The surface that this antibody Fv covered on the D-alanyl carrier protein of Streptococcus pneumoniae ran along the target's C-terminal helix and across a neighbouring stretch of loops and short helix. It mixed small hydrophobic patches with several acidic side chains, a lysine and an arginine.

Target sequence: MDIKSEVIEIIDELFMEDVSDMMDEDLFDAGVLDSMGTVELIVEIENRFDIRVPVTEFGRDDWNTANKIIAGIVELQNA

Starting Fv: VH: EVKLVESGGGLVKPGGSLKLSCTASGITVSDYGMSWVRQIPEKRLEWVASINIDGNLKYPDSVKGRFTISRDNVRNILYLQMSSLRSEDTALYYCARLGPISYWGQGTLVTVSS VL: DIVMTQAAFSNPVTLGTSASISCRSTKSVVTNNGVDLLYWYLQKPGQSPQLLIYQGSNRSSGVPDRFSSSGSGTDFTLRISRVEAEDVGVYYCAQSLQGSWTFGGGTKLEIK

Co-folded model of the target and the binder:
Amino acid sequence: MDIKSEVIEIIDELFMEDVSDMMDEDLFDAGVLDSMGTVELIVEIENRFDIRVPVTEFGRDDWNTANKIIAGIVELQNA
Amino acid sequence: EVKLVESGGGLVKPGGSLKLSCTASGITVSDYGMSWVRQIPEKRLEWVASINIDGNLKYPDSVKGRFTISRDNVRNILYLQMSSLRSEDTALYYCARLGPISYWGQGTLVTVSS
Amino acid sequence: DIVMTQAAFSNPVTLGTSASISCRSTKSVVTNNGVDLLYWYLQKPGQSPQLLIYQGSNRSSGVPDRFSSSGSGTDFTLRISRVEAEDVGVYYCAQSLQGSWTFGGGTKLEIK
């Protein structure tokens, strides 16, 4: 399963939302993600992709769309 | 508002050394991969150093062994120590966060000349 | 080392028309999970580079949809539809595979 499919699946599992048609939409504005949901998402991403996400600087703007989430994961894996 | 401000550029003779600083605000330099990129005569951009969130360092062959990137996480400053400088190191040096979310400073000029 | 090649100049363009800027790499810039680690930057006169496109075809925040990137692997094209006066500058492609960045030589976009 590719990274796009995995991220879509994670969001569906955590928040019961299918974001496949809204990959560039702000997930906070759409009501998919909030501050507590962000913490849950970080934990699941760290577990699924075996990476460390710096929690203290995880800002809404850096991770506010599905495509930005994918890009952040790829950046951290390619470090 | 993210702000990266480079300093420490100047005129230096071949074989000399210089240490550049990048003072960051609105961003914590230890939370991201940070880089130095230089713009050599006219238009060419060349990446010269990176430090990732785990402290791992990377350099291109053109500067490896001569340049060292480091950071002071308490003061939130990124450094570039340059040694054995050559005329071809003459450039405007940018401090940057590269990648999907990108920030660049305005650069500090290093001139290596006899 | 992965070398990124661009022509130094595009043909001058008329305002409101489209421009294309090509970039070619000597090796594929694709990660194991199928993502092109390709970036496009614009450097306007007197400014630092600004990110337009990241990781293949994703537009950076605030970049209008008249900018798009296509291609994969080794051949990439930045397209600018409805060129505006503020699009003047030098366009750089870059790759970041294995955390080692290389930039193209830049392509200057000029308005007729």

All structures and binding outcomes described here were computational estimates, and none was measured. Residues are numbered sequentially along each chain rather than by an antibody scheme. Antibody residues carry the prefix VH or VL, and unprefixed residues belong to the target. Each round mutated the current lead, initially the starting Fv.

Round 1 introduced VH G99Y in CDR-H3, and the variant was predicted to bind more weakly. The glycine had only grazed E75, whereas the tyrosine rested against A71. Neighbouring VH P100 lost its packing on A71 and E75 and met K68 instead, suggesting that the ring displaced the loop. The mutation was dropped.

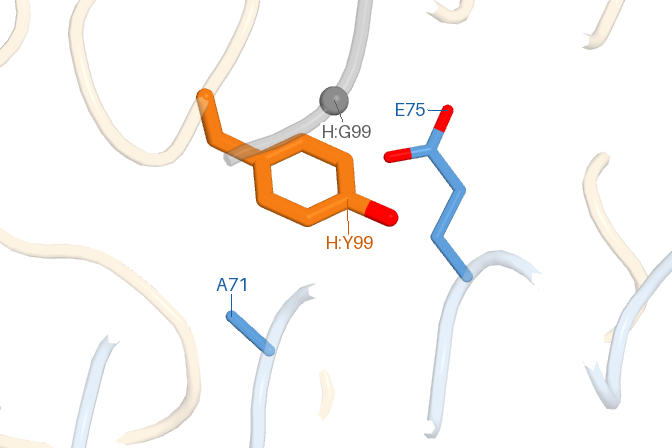
VH G99Y is shown with the old side chain in gray, the new one in orange, and target residues A71 and E75 in blue. The close-ups each come from a single predicted structure, whose polar contacts are dashed; the discussion ignores those that don't recur across predictions.

Round 2 paired the framework mutation VL Y54L with VL Q98Y in CDR-L3, a combination expected to reduce affinity sharply. VL Y54 had lain against A71, and the backbone of VL Q98 had hydrogen-bonded to N78. The variant could not be placed reliably on the target, so its contacts were unknown, and neither mutation could be blamed alone. Both were discarded.

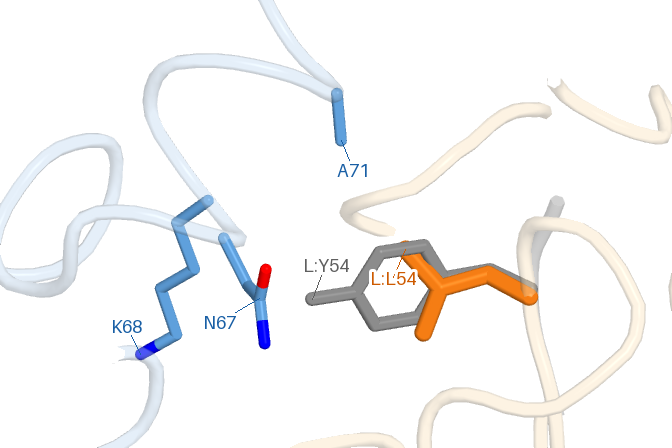
VL Y54L, laid onto the earlier design's pose, appears with target N67, K68 and A71.

In round 3, VH I53Q in CDR-H2 gave a design predicted to bind more tightly. Isoleucine had made only glancing contact with R52, P54 and L76. Glutamine packed against R52 and L76 and hydrogen-bonded to the R52 backbone, so a flexible side chain with a neutral polar tip appeared to fit better. VH Y32 also gained packing on P54 and L76, though it lost a hydrogen bond to the E57 backbone. This design became the current lead.

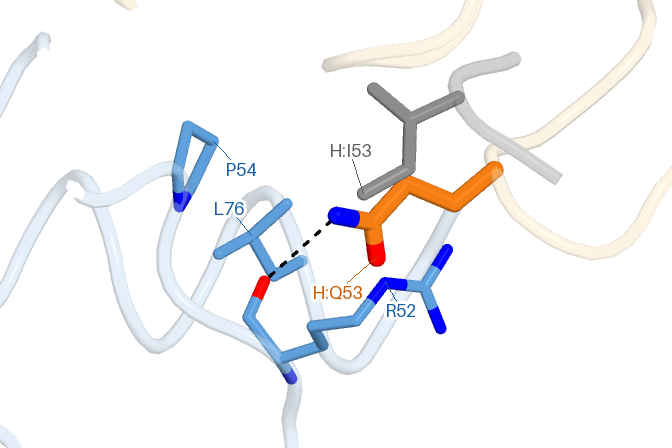
VH I53Q is drawn beside target R52, P54 and L76.

Round 4 tested VH P100T in CDR-H3 and left predicted affinity essentially unchanged. Threonine kept proline's packing on A71 and E75 and added backbone and side-chain hydrogen bonds to E75, while VH Y32 lost touch with L76. The new bonds may only have repaid the cost of stripping water from polar groups. The lead kept its proline.

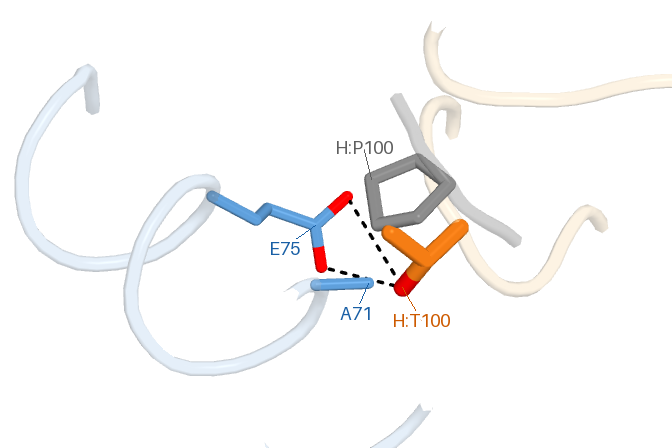
VH P100T appears with target A71 and E75.

Round 5 combined VH Q53H with VL G99L in CDR-L3, and the result was predicted to bind more weakly. Histidine leaned on P54, giving up glutamine's contacts with R52 and L76. Leucine touched A79 but lacked glycine's main-chain hydrogen bond with N78. Either loss could have mattered, and neither mutation was kept.

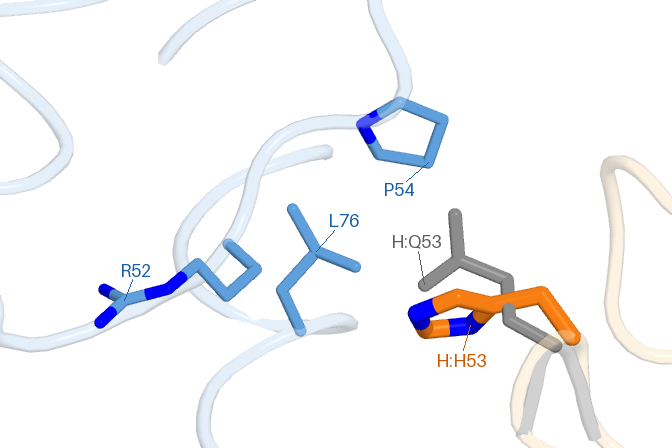
VH Q53H is shown near target R52, P54 and L76, with the old binder laid onto the new pose.

VH Y32P, made in CDR-H1 in round 6, was expected to reduce affinity greatly. Tyrosine had packed against P54, E57, E75 and L76 and hydrogen-bonded to W63, whereas proline merely brushed P54 and L76. New salt bridges elsewhere apparently could not replace a ring that spanned both halves of the site, and the tyrosine stayed.

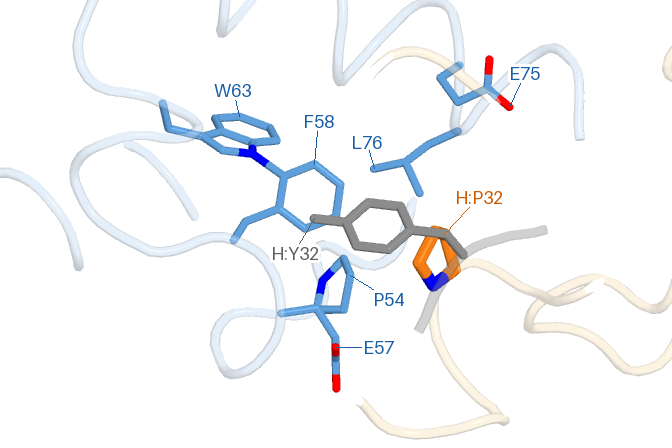
VH Y32P is seen among target P54, E57, W63, E75 and L76.

Round 7 placed VL N33Y in CDR-L1, giving a variant predicted to bind more weakly. Like asparagine, tyrosine touched I3 and hydrogen-bonded to Q77, and it added packing on V74 and Q77. VH N52 lost a hydrogen bond to the A79 backbone, but the contacts did not clearly explain the decline. The lead was unchanged.

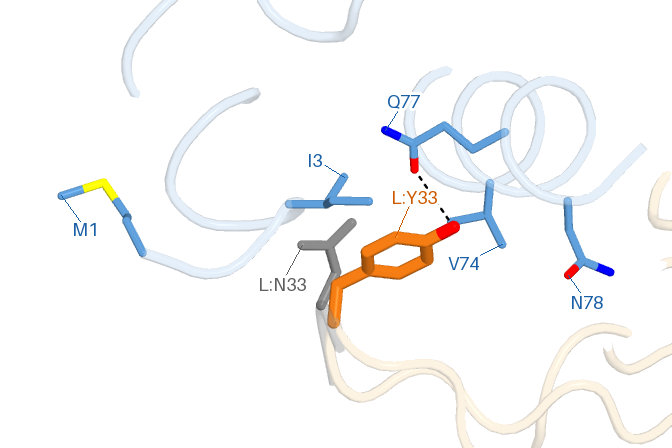
VL N33Y is drawn with target I3, V74 and Q77.

In round 8, VH Y32N was expected to reduce affinity and was set aside. Asparagine offered a hydrogen bond to E57 in place of tyrosine's broad packing and its bond to W63. As with proline, the smaller residue probably left too much of this surface uncovered.

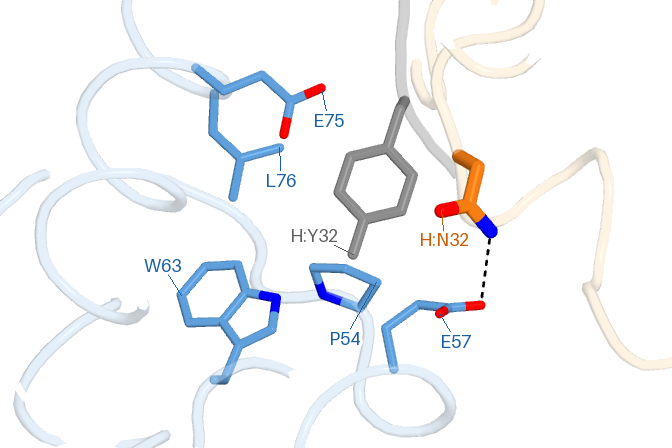
VH Y32N appears among target P54, E57, W63, E75 and L76.

Round 9 tried VL G99Q, and this design was predicted to bind more weakly. Glutamine lay against N78 but lost glycine's main-chain hydrogen bond to it, and CDR-H1 shed packing on P54 and L76. Leucine had lost the same bond, hinting that it relied on a backbone shape easiest for glycine, which was retained.

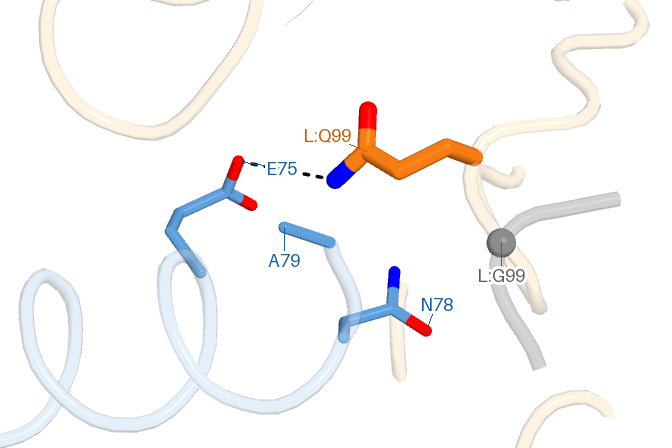
VL G99Q is shown beside target E75, N78 and A79.

VL Q55N, in CDR-L2, was expected to leave affinity about the same in round 10. Glutamine had hydrogen-bonded to the A71 backbone and packed against A71 and V74, while the shorter asparagine scarcely reached A71. Those contacts therefore seemed to contribute little, but the mutation brought no gain and was not adopted.

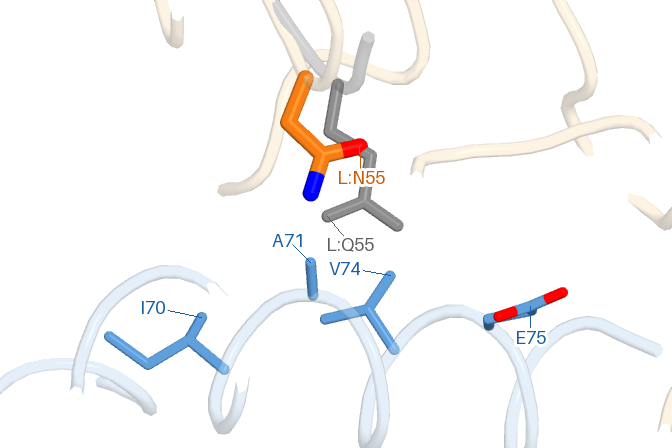
VL Q55N is seen with target A71, V74 and E75.

Round 11 made VH R97N in CDR-H3, a mutation expected to reduce affinity. In the current lead, arginine formed a salt bridge with E75, whereas asparagine found no lasting partner. Both length and positive charge plausibly mattered on this acidic surface, and the arginine remained.

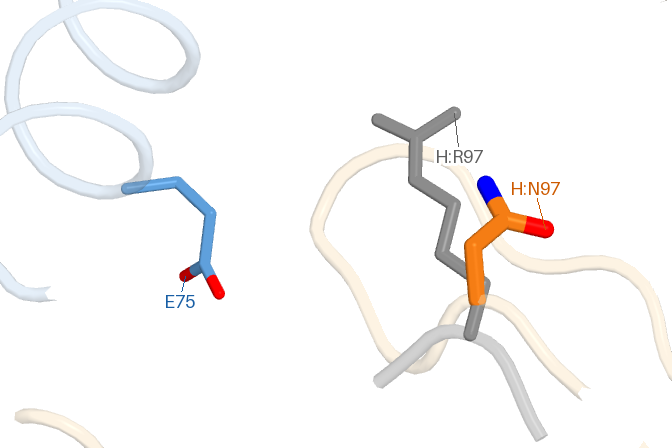
VH R97N is drawn with target E75.

With VH Q53R in round 12, the Fv was predicted to bind far more weakly. Arginine preserved the hydrogen bond to the R52 backbone but traded packing on R52 and L76 for P54, and it set a positive charge next to that of R52. Repulsion was a likely cause, along with lost CDR-H1 packing. Glutamine stayed in the lead.

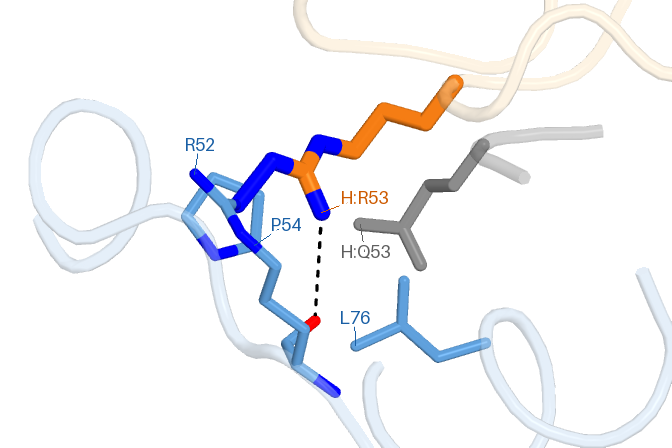
VH Q53R appears beside target R52, P54 and L76.

Round 13 introduced VH P100M, which was expected to enhance affinity. Proline had rested on A71 and E75, while methionine packed against K68 and A71 and bonded to E75 through its backbone. Threonine had made such a bond without benefit, so methionine's longer nonpolar reach was the likelier explanation, perhaps helped by a new salt bridge from VH R97 to E57. This variant became the current lead.

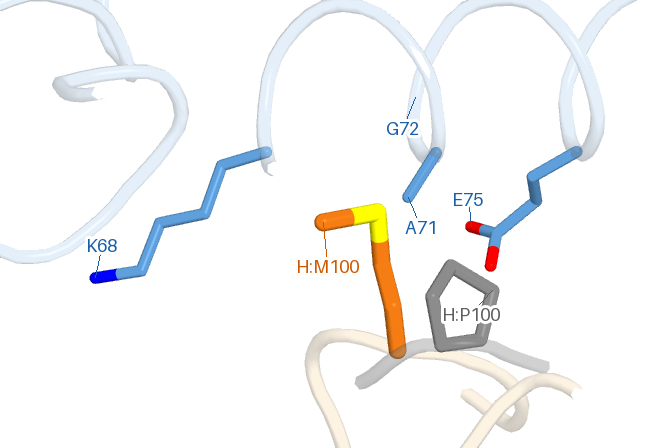
VH P100M is shown with target K68, A71, G72 and E75.

Round 14 joined VH Y32F to VL Y39W in CDR-L1, and the double mutant was predicted to bind more weakly. Phenylalanine kept tyrosine's packing on P54 and E57, and tryptophan, like the tyrosine it replaced, only skimmed E75. The contacts explained neither the loss nor which mutation caused it. Both were dropped.

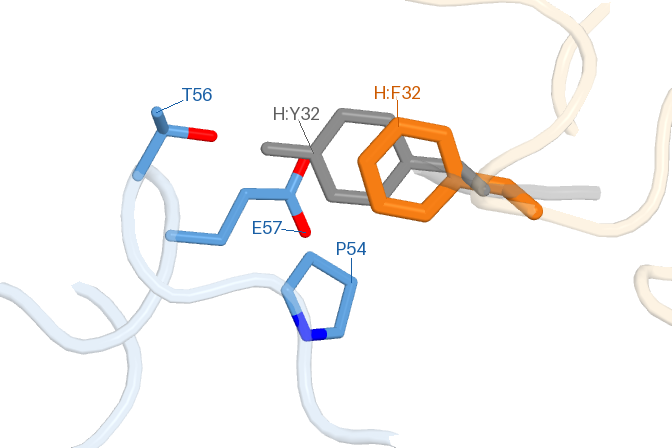
VH Y32F is seen near target P54, T56 and E57.

Round 15 combined VH G99Y with VL Q98N, producing a design predicted to bind more tightly. Where glycine had hardly met E75, tyrosine now packed against D62, G72, E75 and L76. VL N98 kept the backbone hydrogen bond to N78. VH Y32 gained a hydrogen bond to D62, although VH M100 left K68 and VH Q53 lost its bond to the R52 backbone. The same tyrosine had fared poorly in round 1, so its effect may have depended on the intervening mutations or on VL Q98N. Neither new mutation could be credited alone, and both entered the current lead.

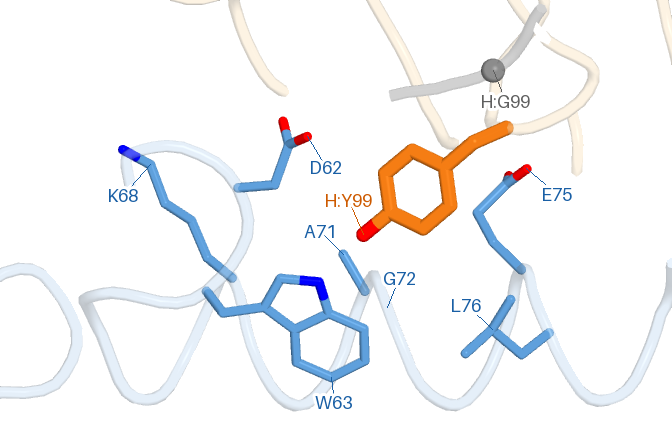
VH G99Y is drawn among target D62, G72, E75 and L76.

In round 16, VH R97Y was expected to reduce affinity severely and was rejected. Arginine's salt bridge, by now with D62, disappeared, tyrosine made no stable contact, and the Fv shifted on the target. Together with round 11, this suggested that the arginine anchored the antibody to the acidic patch.

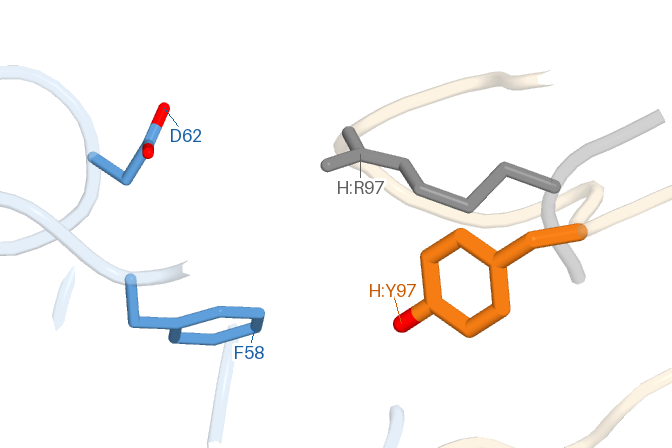
VH R97Y appears with target F58 and D62.

The best design overall came from round 15 and carried VH I53Q, VH G99Y, VH P100M and VL Q98N. It was predicted to bind far more tightly than the starting Fv, with a confidently modelled interface.

Final Fv: VH: EVKLVESGGGLVKPGGSLKLSCTASGITVSDYGMSWVRQIPEKRLEWVASINQDGNLKYPDSVKGRFTISRDNVRNILYLQMSSLRSEDTALYYCARLYMISYWGQGTLVTVSS VL: DIVMTQAAFSNPVTLGTSASISCRSTKSVVTNNGVDLLYWYLQKPGQSPQLLIYQGSNRSSGVPDRFSSSGSGTDFTLRISRVEAEDVGVYYCAQSLNGSWTFGGGTKLEIK

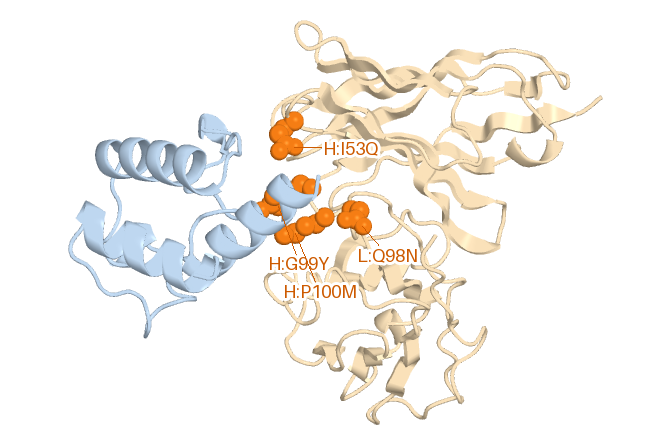
The whole final complex shows the target in pale blue, the binder in pale orange, and side chains that differ from the start as orange spheres.

Against this target, the predictions favored an interface carried by tyrosine at VH 32 to cover P54, E57 and W63, neutral glutamine at VH 53 beside R52 and L76, and arginine at VH 97 facing the acidic residues. Along the C-terminal helix they preferred a long, nonpolar methionine at VH 100, while tyrosine at VH 99 was favored only alongside the other retained mutations. They also supported keeping asparagine at VL 33 and glycine at VL 99, with the CDR-L3 backbone bonded to N78. They argued against small residues at VH 32, positive charge beside R52, neutral replacements for VH R97, and the pairing of VL Y54L with VL Q98Y.